Nanobody variants against a copper-binding protein

A loop proline, just past a glutamate and a leucine and just short of a strand, marks this site on the target, a copper-binding protein from Alcaligenaceae. The binder is a nanobody. All structures and binding outcomes here come from computation, and none has been measured.

Target sequence, possibly one domain of the protein: MKHSGVKKWAARGAALILATAAAVAAAAPSKPVEGEVRRIDVAAGTITLKHGPIPELELPAITLVYQVRDAGLVADVKPGDKVRFSADRIDGQYTLISITR

Starting nanobody: QVQLQESGGGLVQPGGSLRLSCAASGRTISGLIASWFRQAPGKEREFVAVAESPDVDPFYADSVQGRFTVSRDDAKNTVYLQMNSLKPEDTAVYYCAIFEISGGGSLKSYWGQGTQVTVSS

The predicted pose of the binder on its target:
Amino acid sequence: MKHSGVKKWAARGAALILATAAAVAAAAPSKPVEGEVRRIDVAAGTITLKHGPIPELELPAITLVYQVRDAGLVADVKPGDKVRFSADRIDGQYTLISITR
Amino acid sequence: QVQLQESGGGLVQPGGSLRLSCAASGRTISGLIASWFRQAPGKEREFVAVAESPDVDPFYADSVQGRFTVSRDDAKNTVYLQMNSLKPEDTAVYYCAIFEISGGGSLKSYWGQGTQVTVSS
Repeated sequence: MKHSGVKKWAARGAALILATAAAVAAAAPSKPVEGEVRRIDVAAGTITLKHGPIPELELPAITLVYQVRDAGLVADVKPGDKVRFSADRIDGQYTLISITR
Repeated sequence: QVQLQESGGGLVQPGGSLRLSCAASGRTISGLIASWFRQAPGKEREFVAVAESPDVDPFYADSVQGRFTVSRDDAKNTVYLQMNSLKPEDTAVYYCAIFEISGGGSLKSYWGQGTQVTVSS
């Protein structure tokens, strides 16, 4: 409750444990990479991207299906578009984090 | 399920050559994506080369382009990496990796245990 570090800091040290757990940001996505949109499947919530290697995800140059958990991300893209995107592996699934034309 | 066994690593002088092999078992690699990665001490694993299929030109990391050649012999269920003009910077554990894209578009990867390549005088 108080911000005084002395009084509860030992127990809270502290709250570092609590704060770090709570403050853990969203996924730690790849750096943006260039790709080409091959398909968007709105019903399935997926996007198919052709791209070069993504070392952070241990991926070769490949065409791969990514989960789209925020449909707004792909609202303005269509097959054939050249894009820059980032991705992460969330719950074992390759997931689109950001995408721009 | 695919089991992968790399071989052909060793100690070689700068400018030398080595040929790595990756023998696959358990199922055919035909229709699967074959690739090589490497990891130097204290560094993250990095991409080296990919042979997506016999009909698609291989793709290489810039650092090895023109010096390394990936190939595959699906009849022998084996992937190769010919490494020429080797440099000390090529020193690493080399990993064979096979990727399977299932009907839903999900990816499964299979990795070997690696073979050491050391380039030094």

Numbering runs sequentially along each chain, not by an antibody scheme. At the start, the binder's Phe37, Phe47, Val50 and Phe99 surround that proline, the target's Pro60. Each variant is built on the incumbent, the best design so far, and compared with it. Changed residues are always the binder's.

1. Phe59 to Thr in CDR2 comes with Phe99 to Ile and Ile101 to Gly in CDR3. The old side chains touch the target's Pro53 and Ala61, Pro60, and Ile62, respectively. The variant comes out far behind in the prediction, with no reliable pose. Shrinking all three probably strips too much nonpolar surface, though no single change can be blamed.

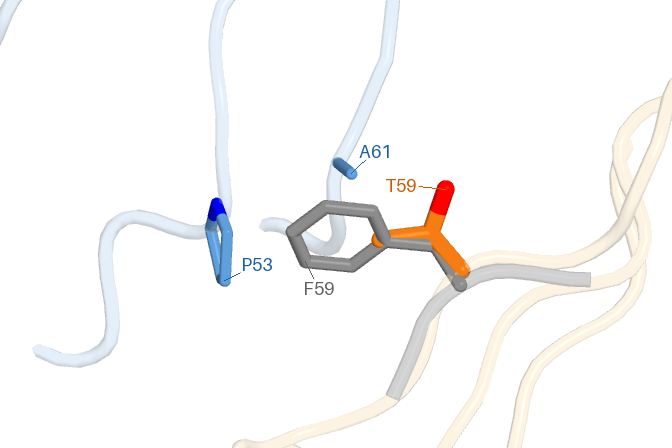
Phe59 to Thr beside the target's Pro53 and Ala61, with the old side chain gray, the new one orange and target residues blue. Each close-up shows one of several predicted models, with close polar atoms joined by dashes; the text counts only contacts that most of the models share.

2. Leu107 to Ile alters a CDR3 residue resting on the target's Leu64 and Tyr94. The result ranks worse. Isoleucine keeps the same partners, so the contacts do not explain the loss; branching nearer the backbone may fit less comfortably.

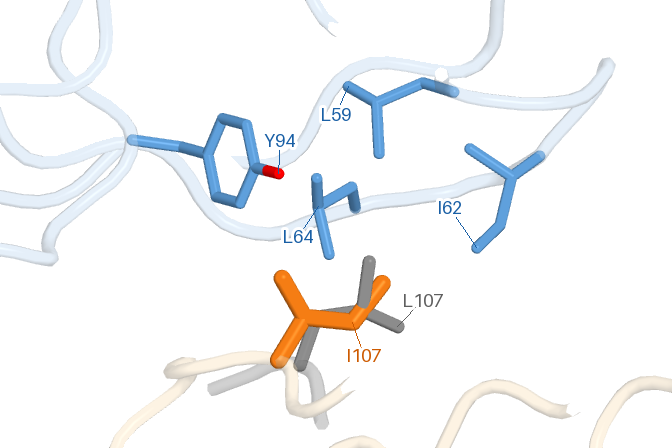
Leu107 to Ile with the target's Leu59, Ile62, Leu64 and Tyr94.

3. Glu100 to Asp, Gly103 to Ser and Gly104 to Thr alter CDR3 residues without persistent target contacts. The prediction is about level, and the incumbent stays. The new residues find no lasting partners either, which may be why they are tolerated.

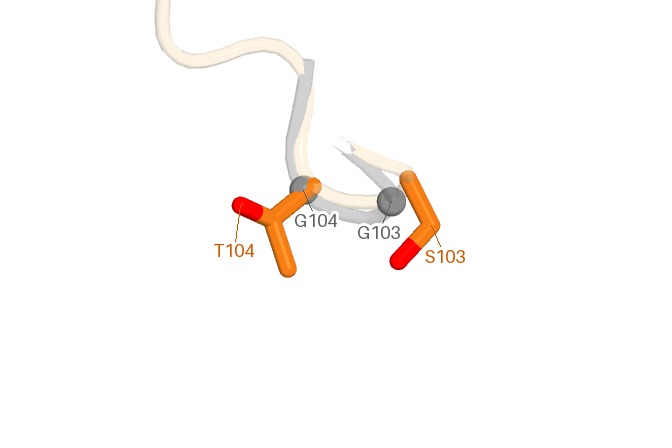
Gly104 to Thr and Gly103 to Ser, with no target residue near enough to draw.

4. Ile33 to Asp replaces a CDR1 side chain lying against the target's Ile62. This is a far poorer predicted binder, and the model cannot place it with confidence. A carboxylate against a hydrocarbon side chain would likely shed water without gaining a polar partner.

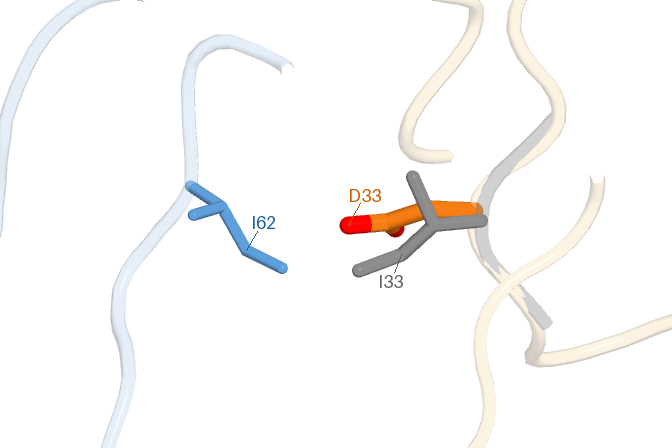
Ile33 to Asp near the target's Ile62, overlaid on the earlier pose.

5. Phe59 to Lys, Gly105 to Ala and Leu107 to Phe come together. On the target, Phe59 touches Pro53 and Ala61, Gly105 grazes Leu64 and Val65, and Leu107 meets Leu64 and Tyr94. The variant ranks worse. Ala105 now lies along the target's Val65, Tyr66 and Gln67, and Phe107 adds its Leu59, but Lys59 keeps only Ala61. Losing the ring against Pro53 may outweigh the extra packing.

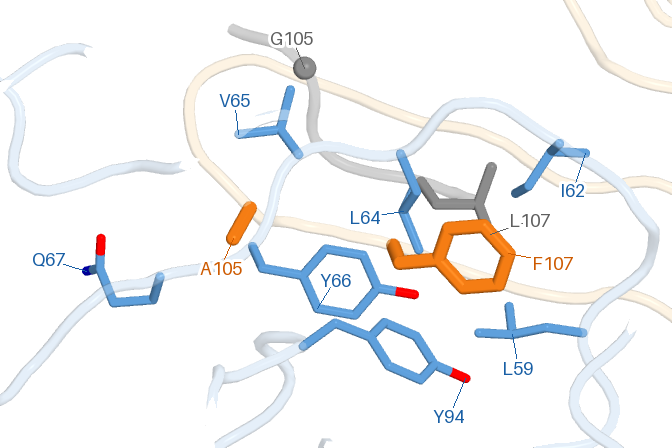
Leu107 to Phe and Gly105 to Ala, with target residues including Leu59, Val65, Gln67 and Tyr94.

6. Phe99 to Trp, Gly104 to His and Leu107 to Phe enlarge three CDR3 residues. Phe99 touches the target's Pro60, Leu107 its Leu64 and Tyr94, and Gly104 nothing consistently. The prediction puts this variant far behind. No dependable pose emerges, and crowding is a plausible cause.

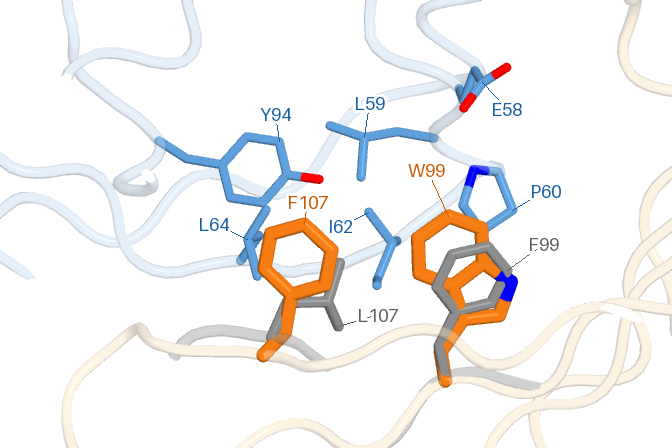
Leu107 to Phe and Phe99 to Trp, overlaid on the earlier pose near the target's Pro60, Leu64 and Tyr94.

7. Phe59 to Tyr adds a hydroxyl to the ring against the target's Pro53 and Ala61. The variant is a better predicted binder and becomes the incumbent. Both contacts persist, and aromatic faces generally pair well with proline. No new contact explains the gain, though the hydroxyl may suit a partly solvated edge.

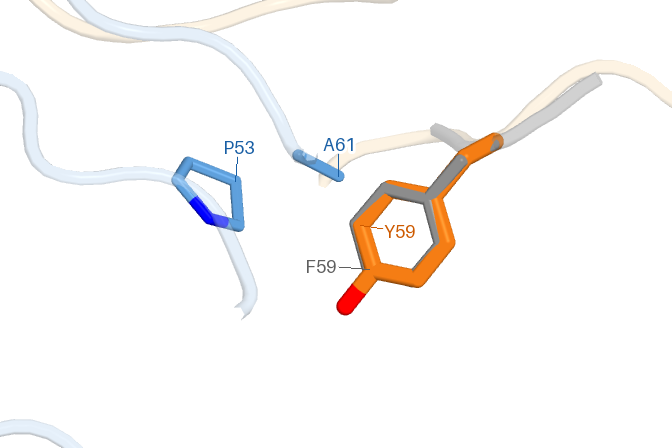
Phe59 to Tyr beside the target's Pro53 and Ala61.

8. Gly105 to Ser joins Leu107 to Ile. Gly105 only brushes the target's Leu64 and Val65, while Leu107 sits on its Leu64 and Tyr94. The pair ranks far worse. Ser105 hydrogen-bonds with the target's Val65, Gln67 and Tyr94, Ile107 keeps the old partners, and the binder's Ile101 moves from Ile62 to Leu64. The new bonds may not repay the cost of rearranging the loop.

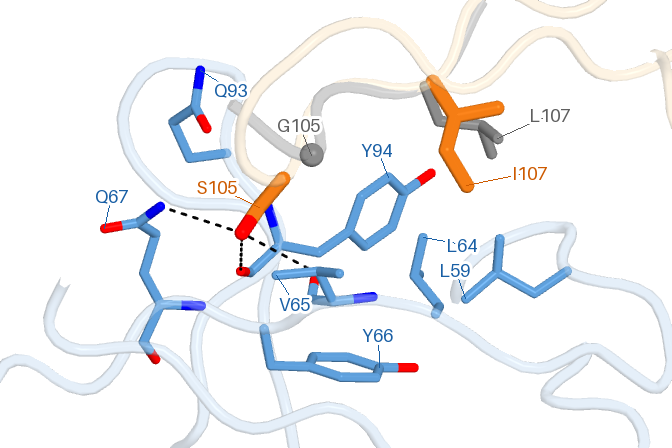
Gly105 to Ser and Leu107 to Ile near the target's Val65, Gln67 and Tyr94, with the old binder overlaid on the new pose.

9. Leu107 to Gly removes the side chain on the target's Leu64 and Tyr94, and Ser109 to Asp charges a CDR3 position with no regular partner. The variant comes out behind in the prediction. The pose shifts, Asp109 forms a salt bridge with the target's Arg89, and the Gly107 backbone bonds to the same arginine. These polar gains apparently fall short of replacing the leucine's packing.

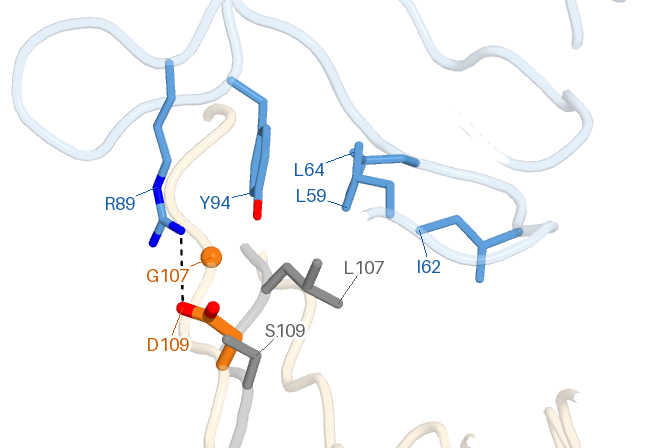
Leu107 to Gly and Ser109 to Asp, with target residues including Leu64, Arg89 and Tyr94.

10. Leu107 to Gly alone gives up the same contacts with the target's Leu64 and Tyr94. It ranks far worse. The binder shifts, and Gly107 makes a backbone hydrogen bond with the target's Val65, evidently too little compensation in this setting. Comparison with variant 9 suggests that Asp109 softens the loss.

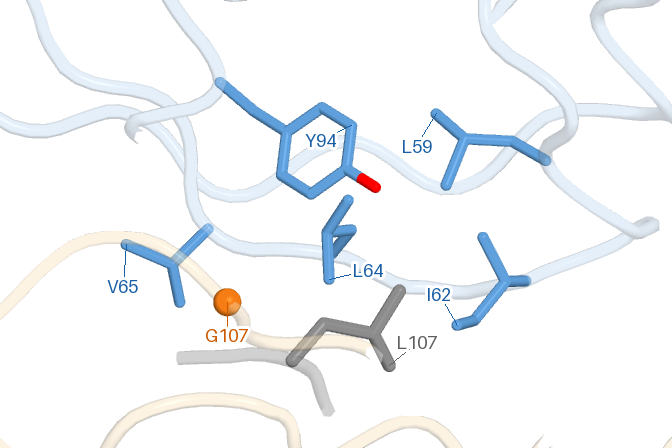
Leu107 to Gly near the target's Leu64, Val65 and Tyr94.

11. Val56 to Asn in CDR2 accompanies Ile101 to Pro and Ser109 to Asp. Of the old residues, only Ile101 has a steady partner, the target's Ile62. This combination comes out ahead in the prediction, and all three changes carry forward. None of the new residues holds a lasting contact, but the backbones of the binder's Gly104 and Gly105 now bond to the target's Gln67 and Tyr94, respectively. Proline may preorganize CDR3, though its contribution is not isolated.

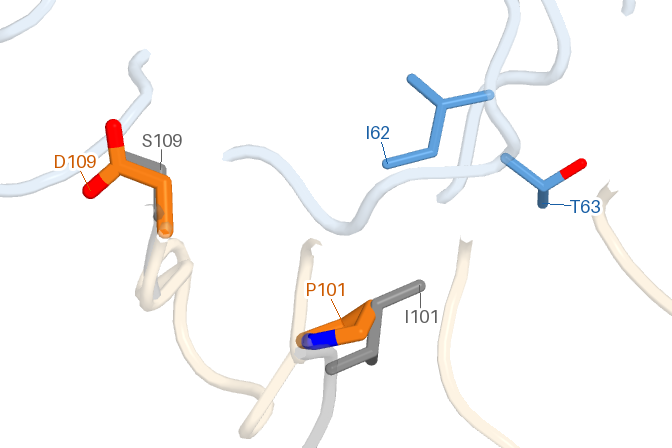
Ile101 to Pro and Ser109 to Asp, with the target's Ile62 and Thr63.

12. Gly103 to Pro stiffens a CDR3 position that stays clear of the target. A poorer predicted binder results. Pro103 makes no lasting contact either. Since serine passed here in variant 3, proline's tighter backbone restriction may be the problem.

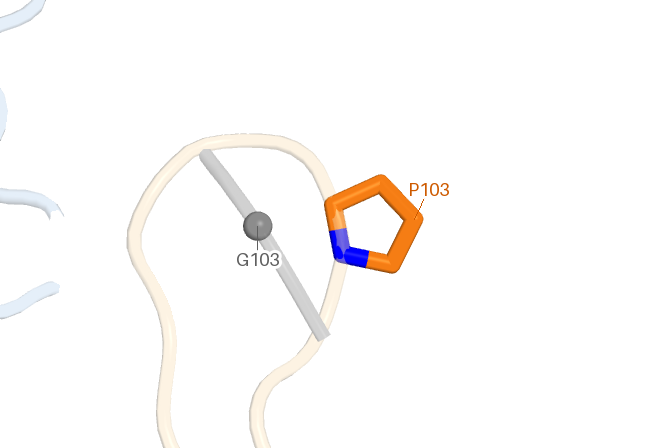
Gly103 to Pro, with no target residue close enough to show.

13. Tyr59 to Phe reverts the ring on the target's Pro53 and Ala61, while Phe99 to Pro removes the ring on its Pro60. The variant ranks far worse and has no convincing pose. Phe59 supported a pose in the starting design, so Pro99 is the likelier cause.

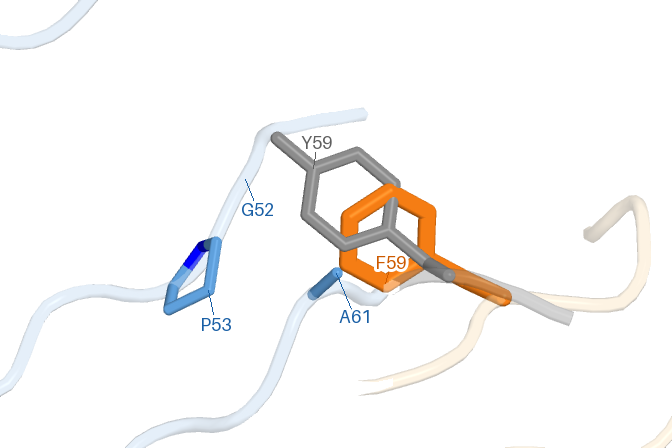
Tyr59 to Phe with the target's Gly52, Pro53 and Ala61.

14. Gly104 to Met and Gly105 to Leu add bulk where the backbone bonds to the target, Gly104 to Gln67 and Gln93, and Gly105 to Tyr94. The variant falls behind in the prediction. Those bonds vanish, Met104 finds no steady partner, and Leu105 touches the target's Thr46. Large side chains probably keep the backbone from approaching as before.

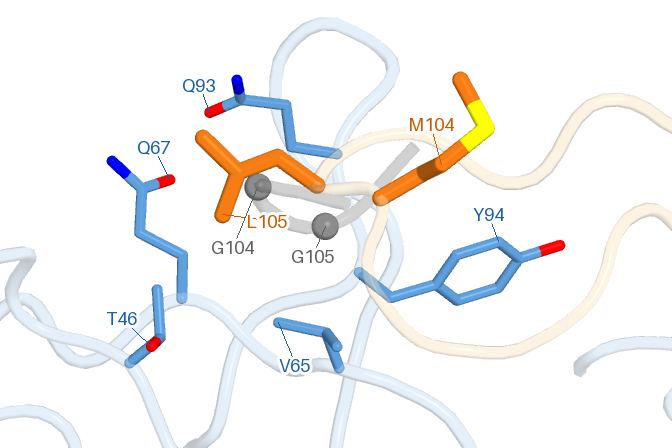
Gly105 to Leu and Gly104 to Met near the target's Thr46, Gln67, Gln93 and Tyr94.

15. Phe99 to Tyr adds a hydroxyl to the ring on the target's Pro60. It ranks worse. Tyr99 keeps Pro60 and bonds to the backbone of the target's Glu58, but the binder's Phe37 loses Pro60 and its Asp109 comes close to the like-charged Glu58. The hydroxyl seems to disturb a closely fitted cluster.

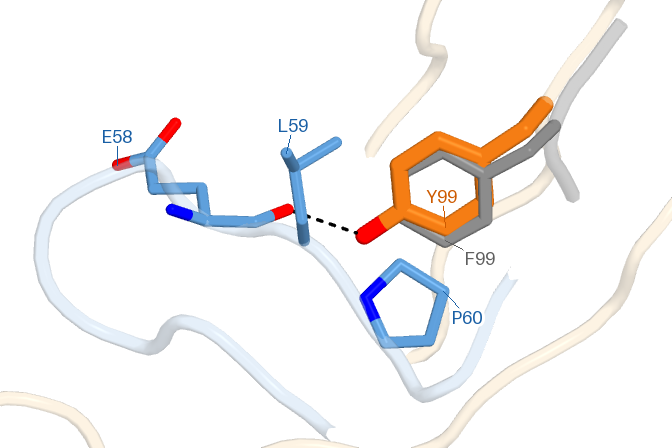
Phe99 to Tyr with the target's Glu58, Leu59 and Pro60.

16. Ile33 to Val trims a contact with the target's Ile62, and Leu107 to Gly removes a side chain now touching its Ile62, Leu64 and Tyr94. The variant is a better predicted binder and takes over as incumbent. In a shifted pose, Val33 keeps Ile62, Gly107 pairs with the backbone of the target's Val65, and the binder's Phe37 and Phe99 reach the target's Leu59. That backbone bond also appears in variant 10, so it cannot alone explain the gain. Val33, the changes inherited from variant 11, or both may let the binder settle without the leucine.

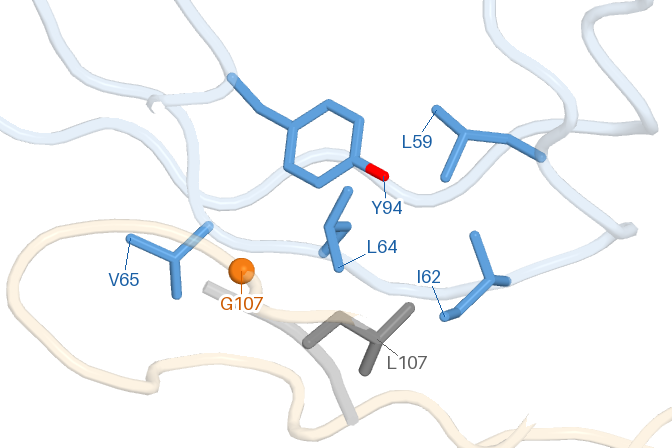
Leu107 to Gly with the target's Leu59, Ile62, Leu64, Val65 and Tyr94.

17. Phe99 to Leu replaces the ring on the target's Leu59, Pro60 and Ile62, and Asp109 to Arg reverses the charge paired with its Arg89. The variant lands far behind in the prediction. Leu99 touches the target's Ile62 and Tyr94 but leaves the proline loop. Arg109 gains hydrogen bonds yet sits near the positive Arg89, and the binder's Gly107 loses its bond to Val65. Lost packing and charge repulsion probably both contribute.

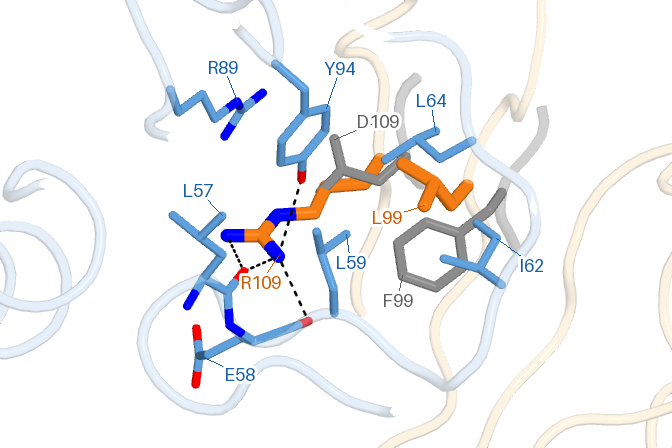
Phe99 to Leu and Asp109 to Arg, with target residues including Leu59, Ile62, Arg89 and Tyr94.

The best design is variant 16, carrying Val33, Asn56, Tyr59, Pro101, Gly107 and Asp109. It ranks far better than the start, and its interface is predicted with confidence.

Final nanobody: QVQLQESGGGLVQPGGSLRLSCAASGRTISGLVASWFRQAPGKEREFVAVAESPDNDPYYADSVQGRFTVSRDDAKNTVYLQMNSLKPEDTAVYYCAIFEPSGGGSGKDYWGQGTQVTVSS

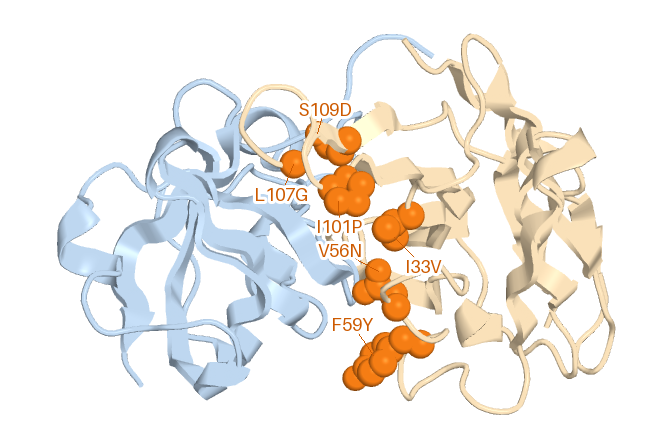
The final complex, with the target pale blue, the binder pale orange and side chains that differ from the start as orange spheres.

The predictions favor a nonpolar cradle for the target's Pro60, built from the binder's Phe37, Phe47, Val50 and Phe99. Every variant that replaces Phe99 ranks worse, though only tyrosine is tried alone. The target's Pro53 and Ala61 suit an aromatic ring at binder position 59, preferably tyrosine, and its Ile62 suits valine or isoleucine at position 33. Opposite charges flank this core, with the binder's Arg45 on the target's Glu58 and the binder's Asp109 on the target's Arg89.

Along the target's strands, the predictions favor a CDR3 that bonds through its backbone, with Pro101 and Gly107 meeting the target's Val65, and Gly104 and Gly105 meeting its Gln93 and Gln67. Glycine at 107 is favored only in the final combination; earlier designs do better with leucine. The predictions disfavor aspartate at 33, proline at 103, bulky residues at 104 and 105 together, and probably a positive charge facing the target's Arg89.